Student: The target is the large ribosomal subunit protein eL30 from Euryarchaeota, with this sequence: MDVNREIKRTVDTGKVILGTNKSINSLKTGNAKMIIYTQNCPKSIKEDILYYSKISSIPILEFGGTSLELGTVCGKPFLVSVMAVMSPGESNILSGGKVYGN

The starting binder is a nanobody: EVQLQESGGGLVQAGGSLRLSCAASGRTSSLSSYGWFRQAPGKEREFVAEIKLKSGKTYYADSVKGRFTISRDNAKNTVYLQMNSLKPEDTAVYYCAAPGSEEGSPIYWGQGTQVTVSS

Predicted starting complex, target first:
């Protein structure tokens, strides 16, 4: 899977939430289909994502680049550290996620 | 506002080296990093390198690791990309990028500098 291409396709054809606080809220409420977060996301944010993903059984995907790279992949003029997939649209992004136990 | 100006691009033979510069001006105190991206004709813009201003930590695309080095001169608000062992595949317009520190802050972009690597 070309993760960058599938993320862009999700943004273009599906529905996403961009931003740390809004994405975590969608995870807490169980509304998100997947959470994507960057390597350089703060440790406390990663810990929250892992915790709520386990409770909600919502898959997560660690993006292998920085928030600068992810923002650009999303075609946005700002950094993206955390995003939620609400609908994958035409992408295969959901097949790339895992639900991790803690 | 922040303005970015790239320089140092040009034509070089394969195996050669170039050093790109990007000078930042304006309200640079709000920036969190400098980055380099590149775009070849008919391809999507791709990440090359980033340096975080607070920690100095660097990140590289796999395709350039070991050949390219990002560095900075904080006194001049300038970031550099040293490109060694250049290949024809490195031919692209290289763009400097500088994001702000707050989530939602804009990413500032330069106008780009052409790098052409001949075989």
């Amino acid at each position: 899977m070309d993760v960058n291409r599938e993320i862009k396709r999700t943004v273009d054809t599906g529905k996403v939430i961009l931003g740390t606080n809004k994405s975590i809220n969608s995870l807490k409420t169980g509304n998100a289909k997947m959470i994507i977060y960057t390597q350089n996301c703060p440790k406390s944010i990663k810990e929250d994502i892992l915790y709520y993903s386990k409770i909600s059984s919502i898959p997560i995907l660690e993006f292998g680049g920085t928030s600068l790279e992810l923002g650009t992949v999303c075609g946005k003029p700002f950094l993206v550290s955390v995003m939620a997939v609400m609908s994958p649209g035409e992408s295969n992004i959901l097949s790339g996620g895992k639900v991790y136990g803690n | 506002e922040v303005q970015l100006q790239e320089s140092g691009g040009g034509l070089v033979q394969a195996g050669g080296s170039l050093r790109l510069s990007c000078a930042a001006s304006g309200r640079t105190s709000s920036l969190s990093s400098y980055g380099w991206f590149r775009q070849a004709p008919g391809k999507e813009r791709e990440f090359v390198a980033e340096i975080k201003l607070k920690s100095g930590k660097t990140y590289y695309a796999d395709s350039v690791k070991g050949r390219f080095t990002i560095s900075r001169d904080n006194a001049k608000n300038t970031v550099y990309l040293q490109m060694n062992s250049l290949k024809p595949e490195d031919t692209a317009v290289y763009y400097c990028a500088a994001p702000g520190s707050e989530e939602g802050s804009p990413i500032y972009w330069g106008q780009g500098t052409q790098v052409t690597v001949s075989s």

Where do the two meet?

Tutor: Numbering sequentially along each chain, the nanobody covers the target's helical Leu68, Glu69 and Thr72, along with loops carrying Gly19, Thr20, Thr66 and Pro77 to Leu79. It uses its framework and two of its three variable loops, CDR2 and CDR3. All structures and binding outcomes here are computed, and none is measured. Each step makes replacements in the binder and is compared with the baseline, the best design up to then.

Student: Does serine 105 to tyrosine make the binder less effective?

Tutor: Yes, it is predicted to be less effective. Ser105, in CDR3, only grazes the target's Pro77, Phe78 and Leu79, and the tyrosine variant has no reliable placement. A large ring may not fit so close to that loop.

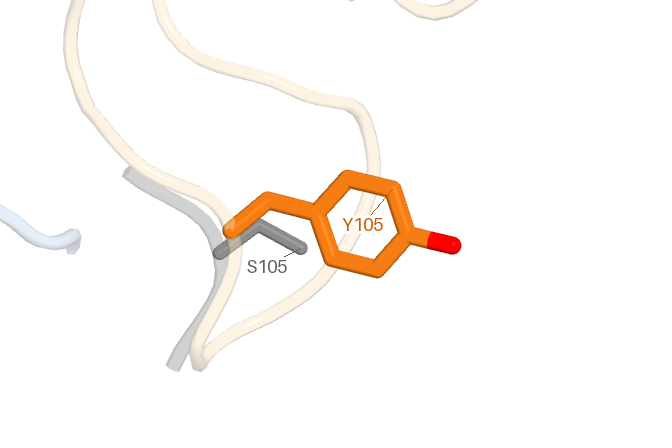
Serine 105 to tyrosine, with no target residue near enough to draw; close-ups show old side chains in gray, new ones in orange and target residues in blue. Here and below, any dashes link polar atoms that lie close in one sampled model; the text goes by what most predictions agree on, which may be fewer bonds.

Student: Is lysine 52 to arginine, with glutamate 103 to alanine and serine 105 to threonine, an upgrade?

Tutor: No, a large predicted downgrade, with no dependable pose. Lys52 in CDR2 and Ser105 make only light contact, whereas Glu103 in CDR3 lies against the target's Gly19 and Thr20 and hydrogen bonds to Thr20 and its backbone. Alanine's side chain cannot make such bonds, which makes it a suspect, but the three replacements are not separated.

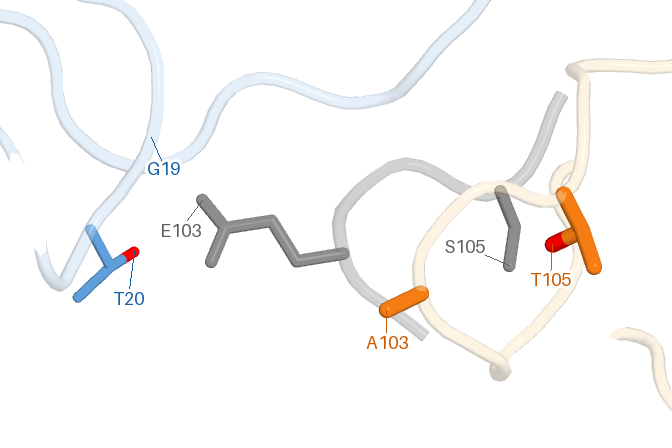
Glutamate 103 to alanine and serine 105 to threonine, with target Gly19 and Thr20.

Student: With isoleucine 107 to asparagine, is binding tightened or loosened?

Tutor: Greatly loosened, by the look of the prediction. Ile107, in CDR3, nestles among the target's Leu68, Pro77, Phe78 and Leu79 and shares a backbone hydrogen bond with Pro77. The variant finds no convincing position, probably because a polar amide is poorly compensated for losing water in such greasy surroundings.

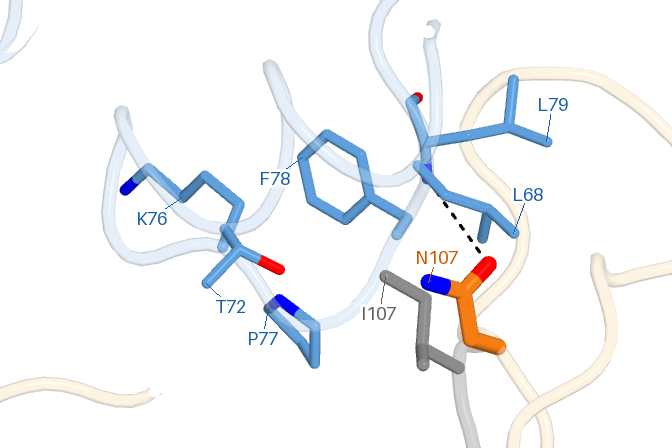
Isoleucine 107 to asparagine, with target Leu68, Pro77, Phe78 and Leu79.

Student: In what direction would proline 99 to alanine, glutamate 103 to tyrosine and serine 105 to leucine move binding?

Tutor: Sharply downward in the model. Pro99, in CDR3, rests on the target's Leu68 and Leu79. This step trims it, removes the carboxylate beside target Thr20 and enlarges position 105. With no trustworthy pose, the blame cannot be apportioned.

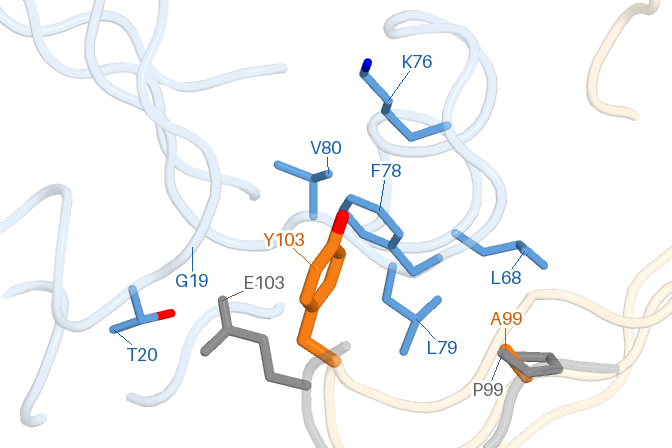
Glutamate 103 to tyrosine and proline 99 to alanine, laid onto the earlier design's pose, with target residues including Thr20, Leu68 and Leu79.

Student: Is glycine 35 to glutamine favourable or unfavourable?

Tutor: Strongly unfavourable, as predicted. Gly35, in CDR1, just brushes the target's Leu68, and the variant cannot be placed with confidence. Having no side chain here may be what leaves room for that leucine.

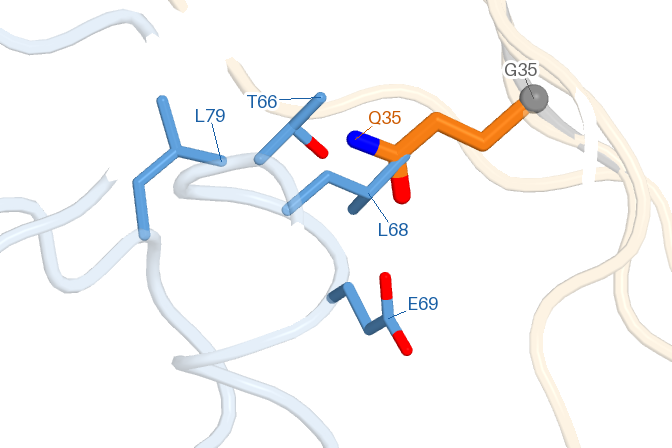
Glycine 35 to glutamine, laid onto the earlier design's pose, with target Thr66, Leu68, Glu69 and Leu79.

Student: Up, down or flat: binding after isoleucine 107 to leucine?

Tutor: Far down in the prediction, with the pose left uncertain. Leucine matches isoleucine in size and greasiness but branches one carbon farther out. The hollow between the target's Leu68 and Pro77 to Leu79 therefore seems to select for shape as well.

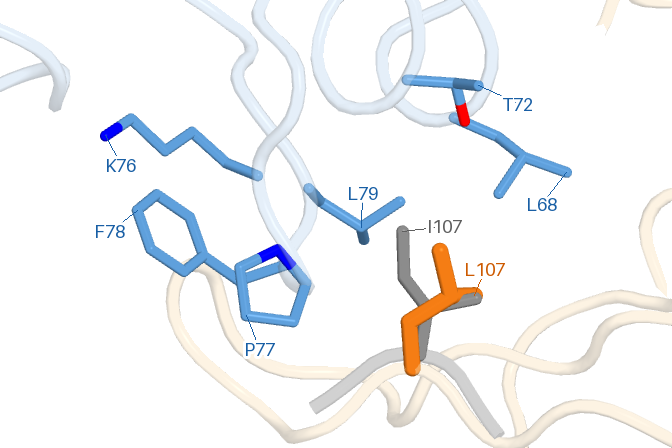
Isoleucine 107 to leucine, with target Leu68, Pro77, Phe78 and Leu79.

Student: Does glycine 100 to serine make the binder less effective?

Tutor: Yes, much less effective in the model, and no settled pose emerges. Gly100, in CDR3, only skims the target's Leu79, so its contacts explain little. Glycine permits backbone angles that other residues resist, and the loop may need them.

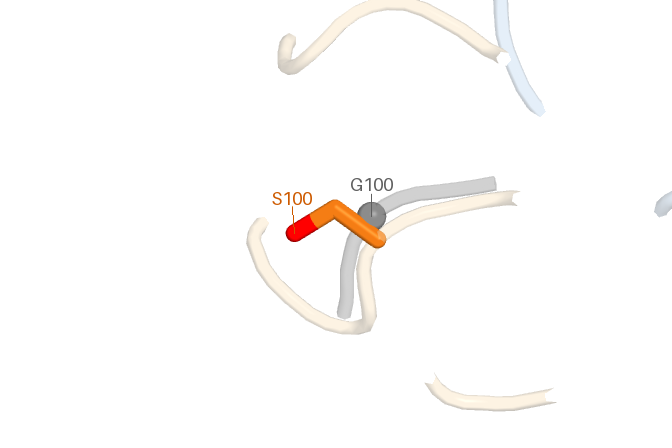
Glycine 100 to serine, with no target residue near enough to draw.

Student: Is serine 30 to isoleucine, with lysine 52 to arginine and serine 101 to proline, an upgrade?

Tutor: Yes, a predicted upgrade, and all three enter the baseline. Positions 30 in CDR1 and 101 in CDR3 have no lasting target contact before or after, and position 52 gives up its faint touch on the target's Asn40 and Ser67. Elsewhere, the binder's Gly104 and Ser105 gain backbone hydrogen bonds with the backbone of target Leu79. Proline might stiffen CDR3 into a suitable shape, but no single replacement can be credited.

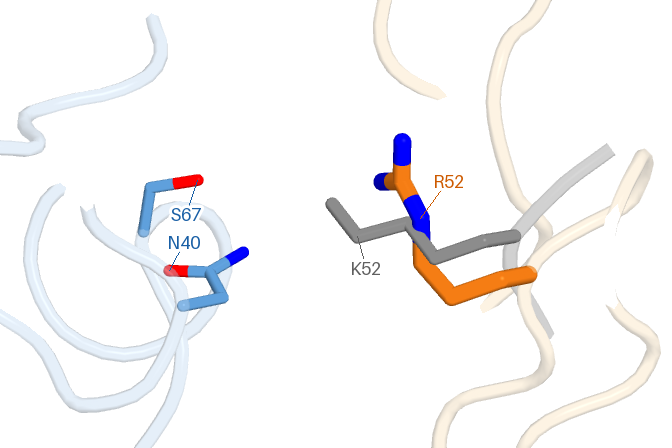
Lysine 52 to arginine, with target Asn40 and Ser67.

Student: With tyrosine 59 to phenylalanine, glycine 100 to aspartate and glutamate 102 to glutamine, is binding tightened or loosened?

Tutor: Much loosened, the model suggests, without a credible pose. Tyr59, in CDR2, leans on the target's Thr66, while Gly100 and Glu102 in CDR3 hardly reach target Leu79. Losing the glycine could be enough, given the serine result, though the lost hydroxyl and shifted charge may also matter.

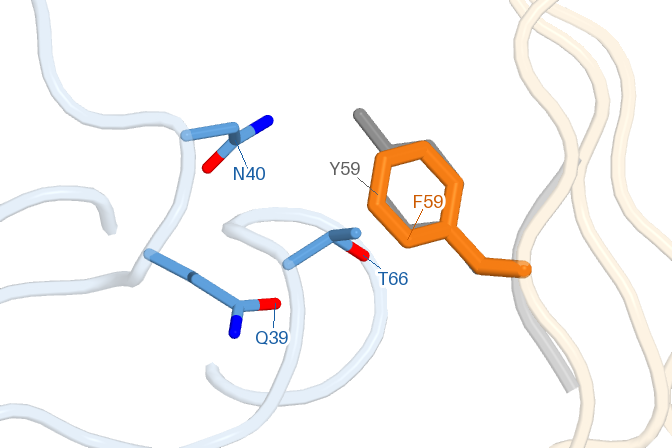
Tyrosine 59 to phenylalanine, with target Gln39, Asn40 and Thr66.

Student: Which way, if any, would proline 106 to threonine move binding?

Tutor: Downward, according to the prediction. Pro106, in CDR3, lightly meets the target's Pro77 and Phe78, and threonine keeps only the former touch. The binder's framework Glu44 gains contact with target Lys8, but the design still falls behind. Proline's ring may help by steadying the backbone next to Ile107.

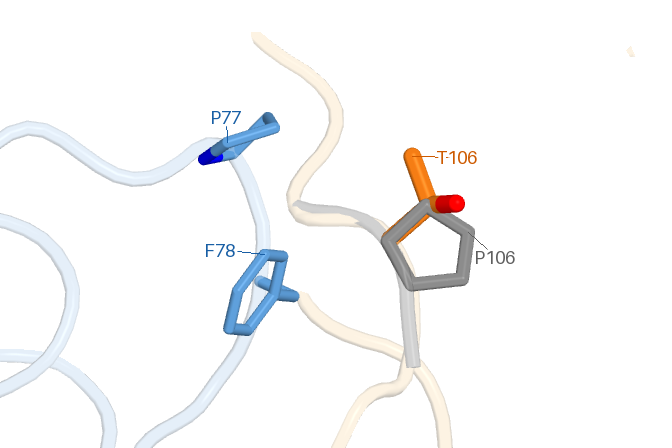
Proline 106 to threonine, with target Pro77 and Phe78.

Student: Are glutamate 103 to asparagine, glycine 104 to leucine and isoleucine 107 to valine together favourable or unfavourable?

Tutor: Very unfavourable in the model, which cannot place the variant securely. Asparagine has less reach toward the target's Thr20, leucine adds bulk where Gly104 bonds to target Leu79, and valine offers the hydrophobic hollow one carbon fewer. Any of these could be responsible.

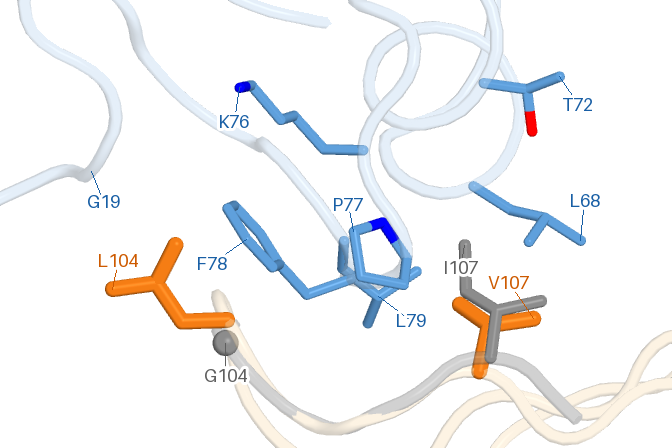
Isoleucine 107 to valine and glycine 104 to leucine, with target residues including Leu68, Pro77, Phe78 and Leu79.

Student: Up, down or flat: binding after glutamate 50 to tyrosine?

Tutor: Steeply down, as computed, with no firm pose. Glu50, in CDR2, hydrogen bonds to the target's Thr66 and presses against both Thr66 and Leu68. A rigid, bulky ring probably cannot reproduce that bond in the same space.

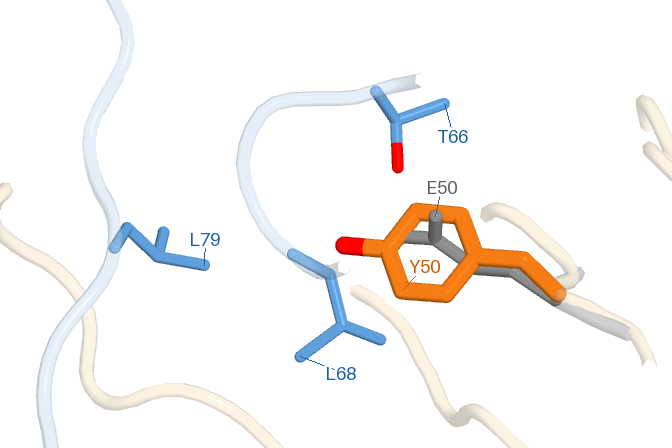
Glutamate 50 to tyrosine, laid onto the earlier design's pose, with target Thr66, Leu68 and Leu79.

Student: On the present baseline, does isoleucine 107 to leucine make the binder less effective?

Tutor: Yes, it is again predicted to be far less effective, and again the pose is unreliable. The baseline's added backbone bonds to target Leu79 apparently cannot make up for a different shape in the hollow beside it.

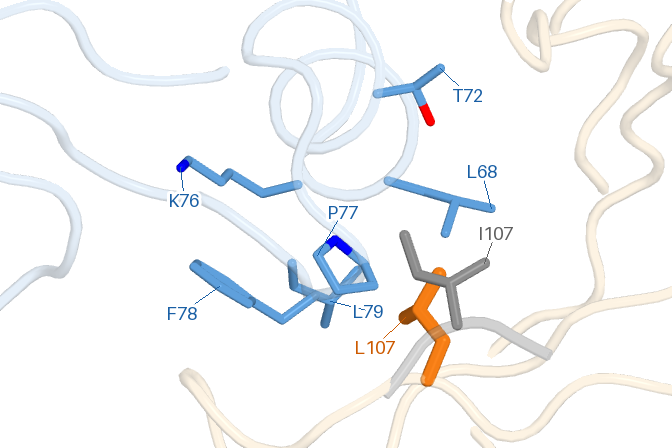
Isoleucine 107 to leucine, with target residues including Leu68, Thr72, Pro77 and Phe78.

Student: Is proline 99 to alanine, on its own, an upgrade?

Tutor: Yes, a large predicted upgrade, and it joins the baseline. Ala99 keeps proline's contact with the target's Leu79 and drops the one with Leu68. Meanwhile the binder's Ser105 settles against target Leu79, and its framework Phe37 against target Glu69. A smaller, less constrained residue may let the surfaces seat better. This replacement was also in an earlier losing trio, so a group's result need not apply to each member.

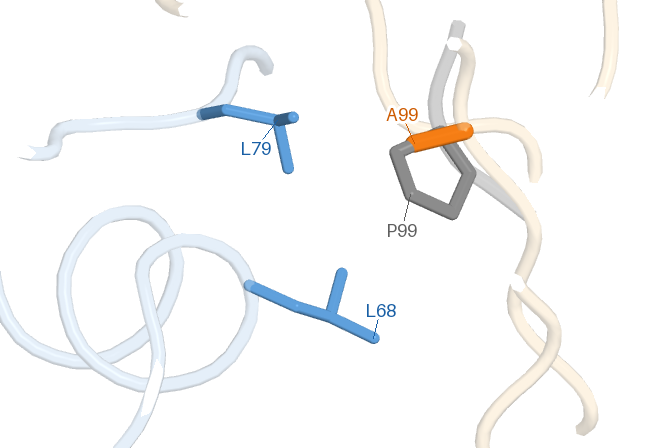
Proline 99 to alanine, with target Leu68 and Leu79.

Student: With isoleucine 107 to tyrosine, is binding tightened or loosened?

Tutor: Loosened a great deal, by the look of the model, which offers no assured pose. Tyrosine is probably too large for isoleucine's place among the target's Leu68, Pro77, Phe78 and Leu79. Together with asparagine and leucine, it points to a closely fitted hydrophobic spot.

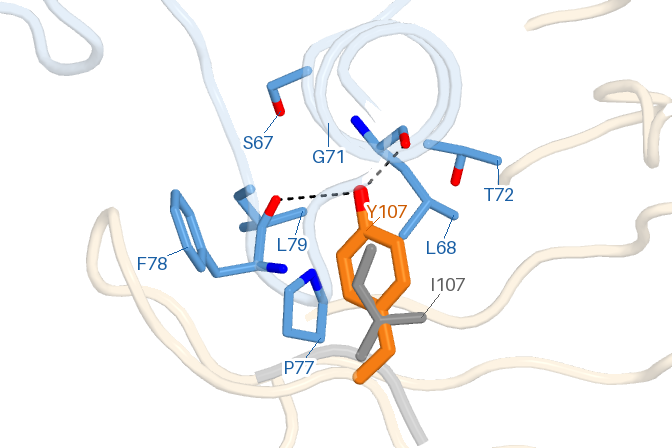
Isoleucine 107 to tyrosine, with target residues including Leu68, Pro77, Phe78 and Leu79.

Student: In what direction would glutamate 103 to glutamine move binding?

Tutor: Downward, in the prediction. Glutamine stays against the target's Gly19 but loses the bonds to Thr20. It instead touches target Val80 and Ser81, hydrogen bonding to Ser81 and to the backbone of Leu79, Ser81 and Val82. The binder's Ala97 also meets target Leu68. Despite these new contacts the design does worse, suggesting that the charged carboxylate's hold on Thr20 is worth more.

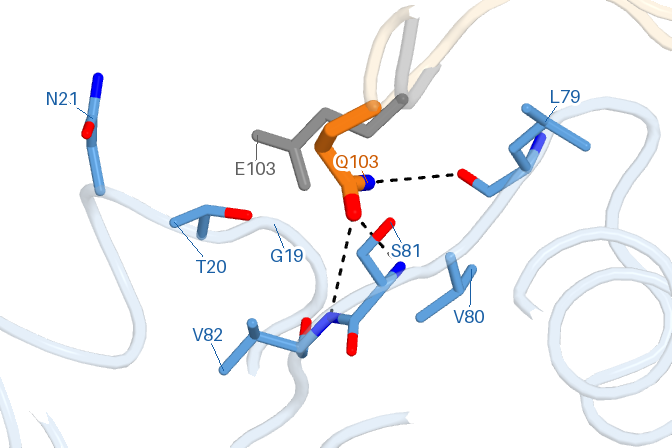
Glutamate 103 to glutamine, with target residues including Gly19, Thr20, Leu79, Ser81 and Val82.

Student: Is glycine 100 to tyrosine favourable or unfavourable?

Tutor: Highly unfavourable, the model says. Like glycine, tyrosine scarcely meets the target's Leu79, but the binder's Phe37, Ser105 and framework Trp109 lose their packing against target Glu69, Leu79 and Thr72 respectively. Those scattered losses fit the idea that a side chain here distorts CDR3.

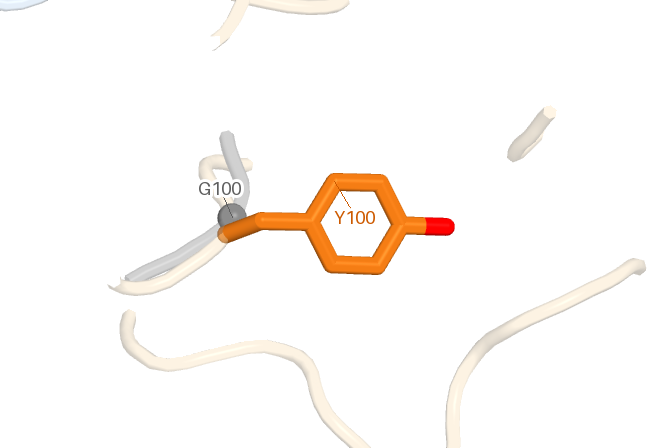
Glycine 100 to tyrosine, with no target residue near enough to draw.

Student: Up, down or flat: binding after glutamate 103 to tyrosine alone?

Tutor: Predicted to be far down, with no well-defined pose. A neutral aromatic ring is presumably a poor substitute for the carboxylate bonded to target Thr20. This replacement could by itself account for the earlier loss when it accompanied alanine 99, although the baseline has since changed.

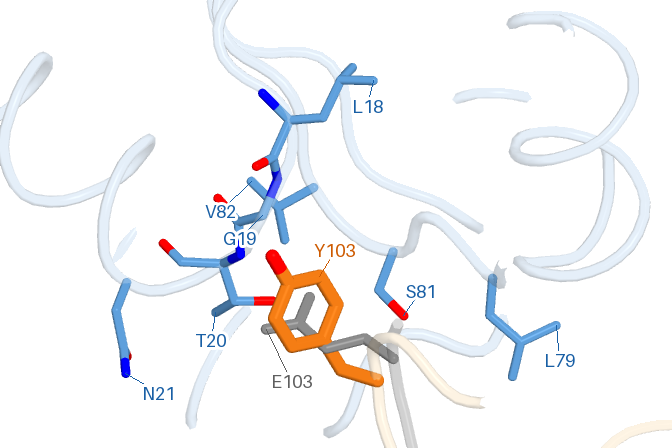
Glutamate 103 to tyrosine, with target residues including Gly19, Thr20, Leu79 and Ser81.

Student: Does serine 32 to glycine make the binder less effective?

Tutor: No, it is predicted to be more effective, and it is kept. Neither residue at this CDR1 position holds a contact with the target, and the binder's Phe37 even loses its packing against target Glu69. The contacts do not explain the gain.

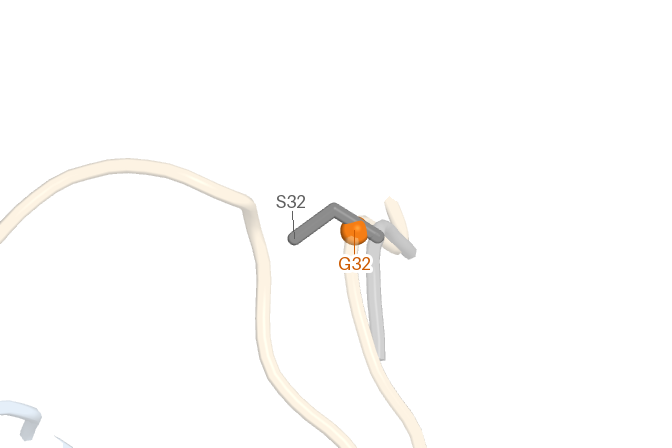
Serine 32 to glycine, with no target residue near enough to draw.

Student: Which design comes out best overall?

Tutor: The one from that step, carrying Ile30, Gly32, Arg52, Ala99 and Pro101. It has a confidently modelled interface and is predicted to bind far better than the starting nanobody. Its sequence is: EVQLQESGGGLVQAGGSLRLSCAASGRTSILGSYGWFRQAPGKEREFVAEIRLKSGKTYYADSVKGRFTISRDNAKNTVYLQMNSLKPEDTAVYYCAAAGPEEGSPIYWGQGTQVTVSS

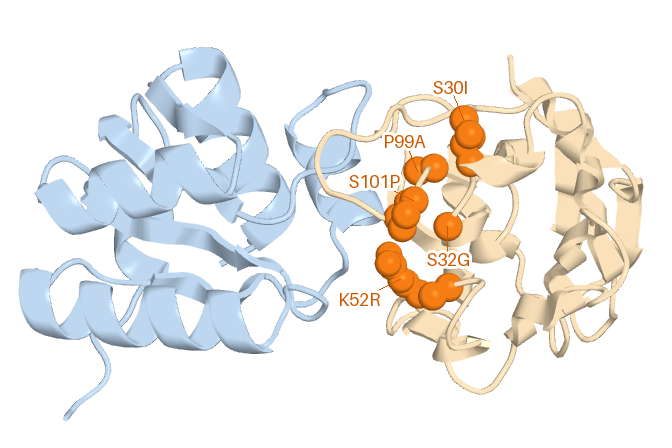
The whole final complex, with the target in pale blue, the binder in pale orange and side chains that differ from the start as orange spheres.

Student: So what does this target want from a binder?

Tutor: The predictions favour a hydrophobic anchor with polar contacts around it. The binder's Ile107 fits among the target's Leu68, Pro77, Phe78 and Leu79, while the backbones of binder residues 104, 105 and 107 bond to that target loop. Binder Glu103 supplies a carboxylate for target Thr20, and Glu50 another for target Thr66. The binder's Phe37, Phe47, Tyr59 and Trp109 lay aromatic rings against the target around Thr66 to Thr72, although none is varied alone.

The predictions also favour small residues nearby in the binder, with glycine at 35 and 100, alanine at 99 and serine at 105, along with proline at 106. Of the five retained replacements, only Ala99 keeps steady contact with the target, so loop shape probably matters too. Avoid changing the shape or polarity of Ile107, giving up Glu50 or Glu103, and adding bulk where the binder already lies close to the target's Leu68 and Leu79.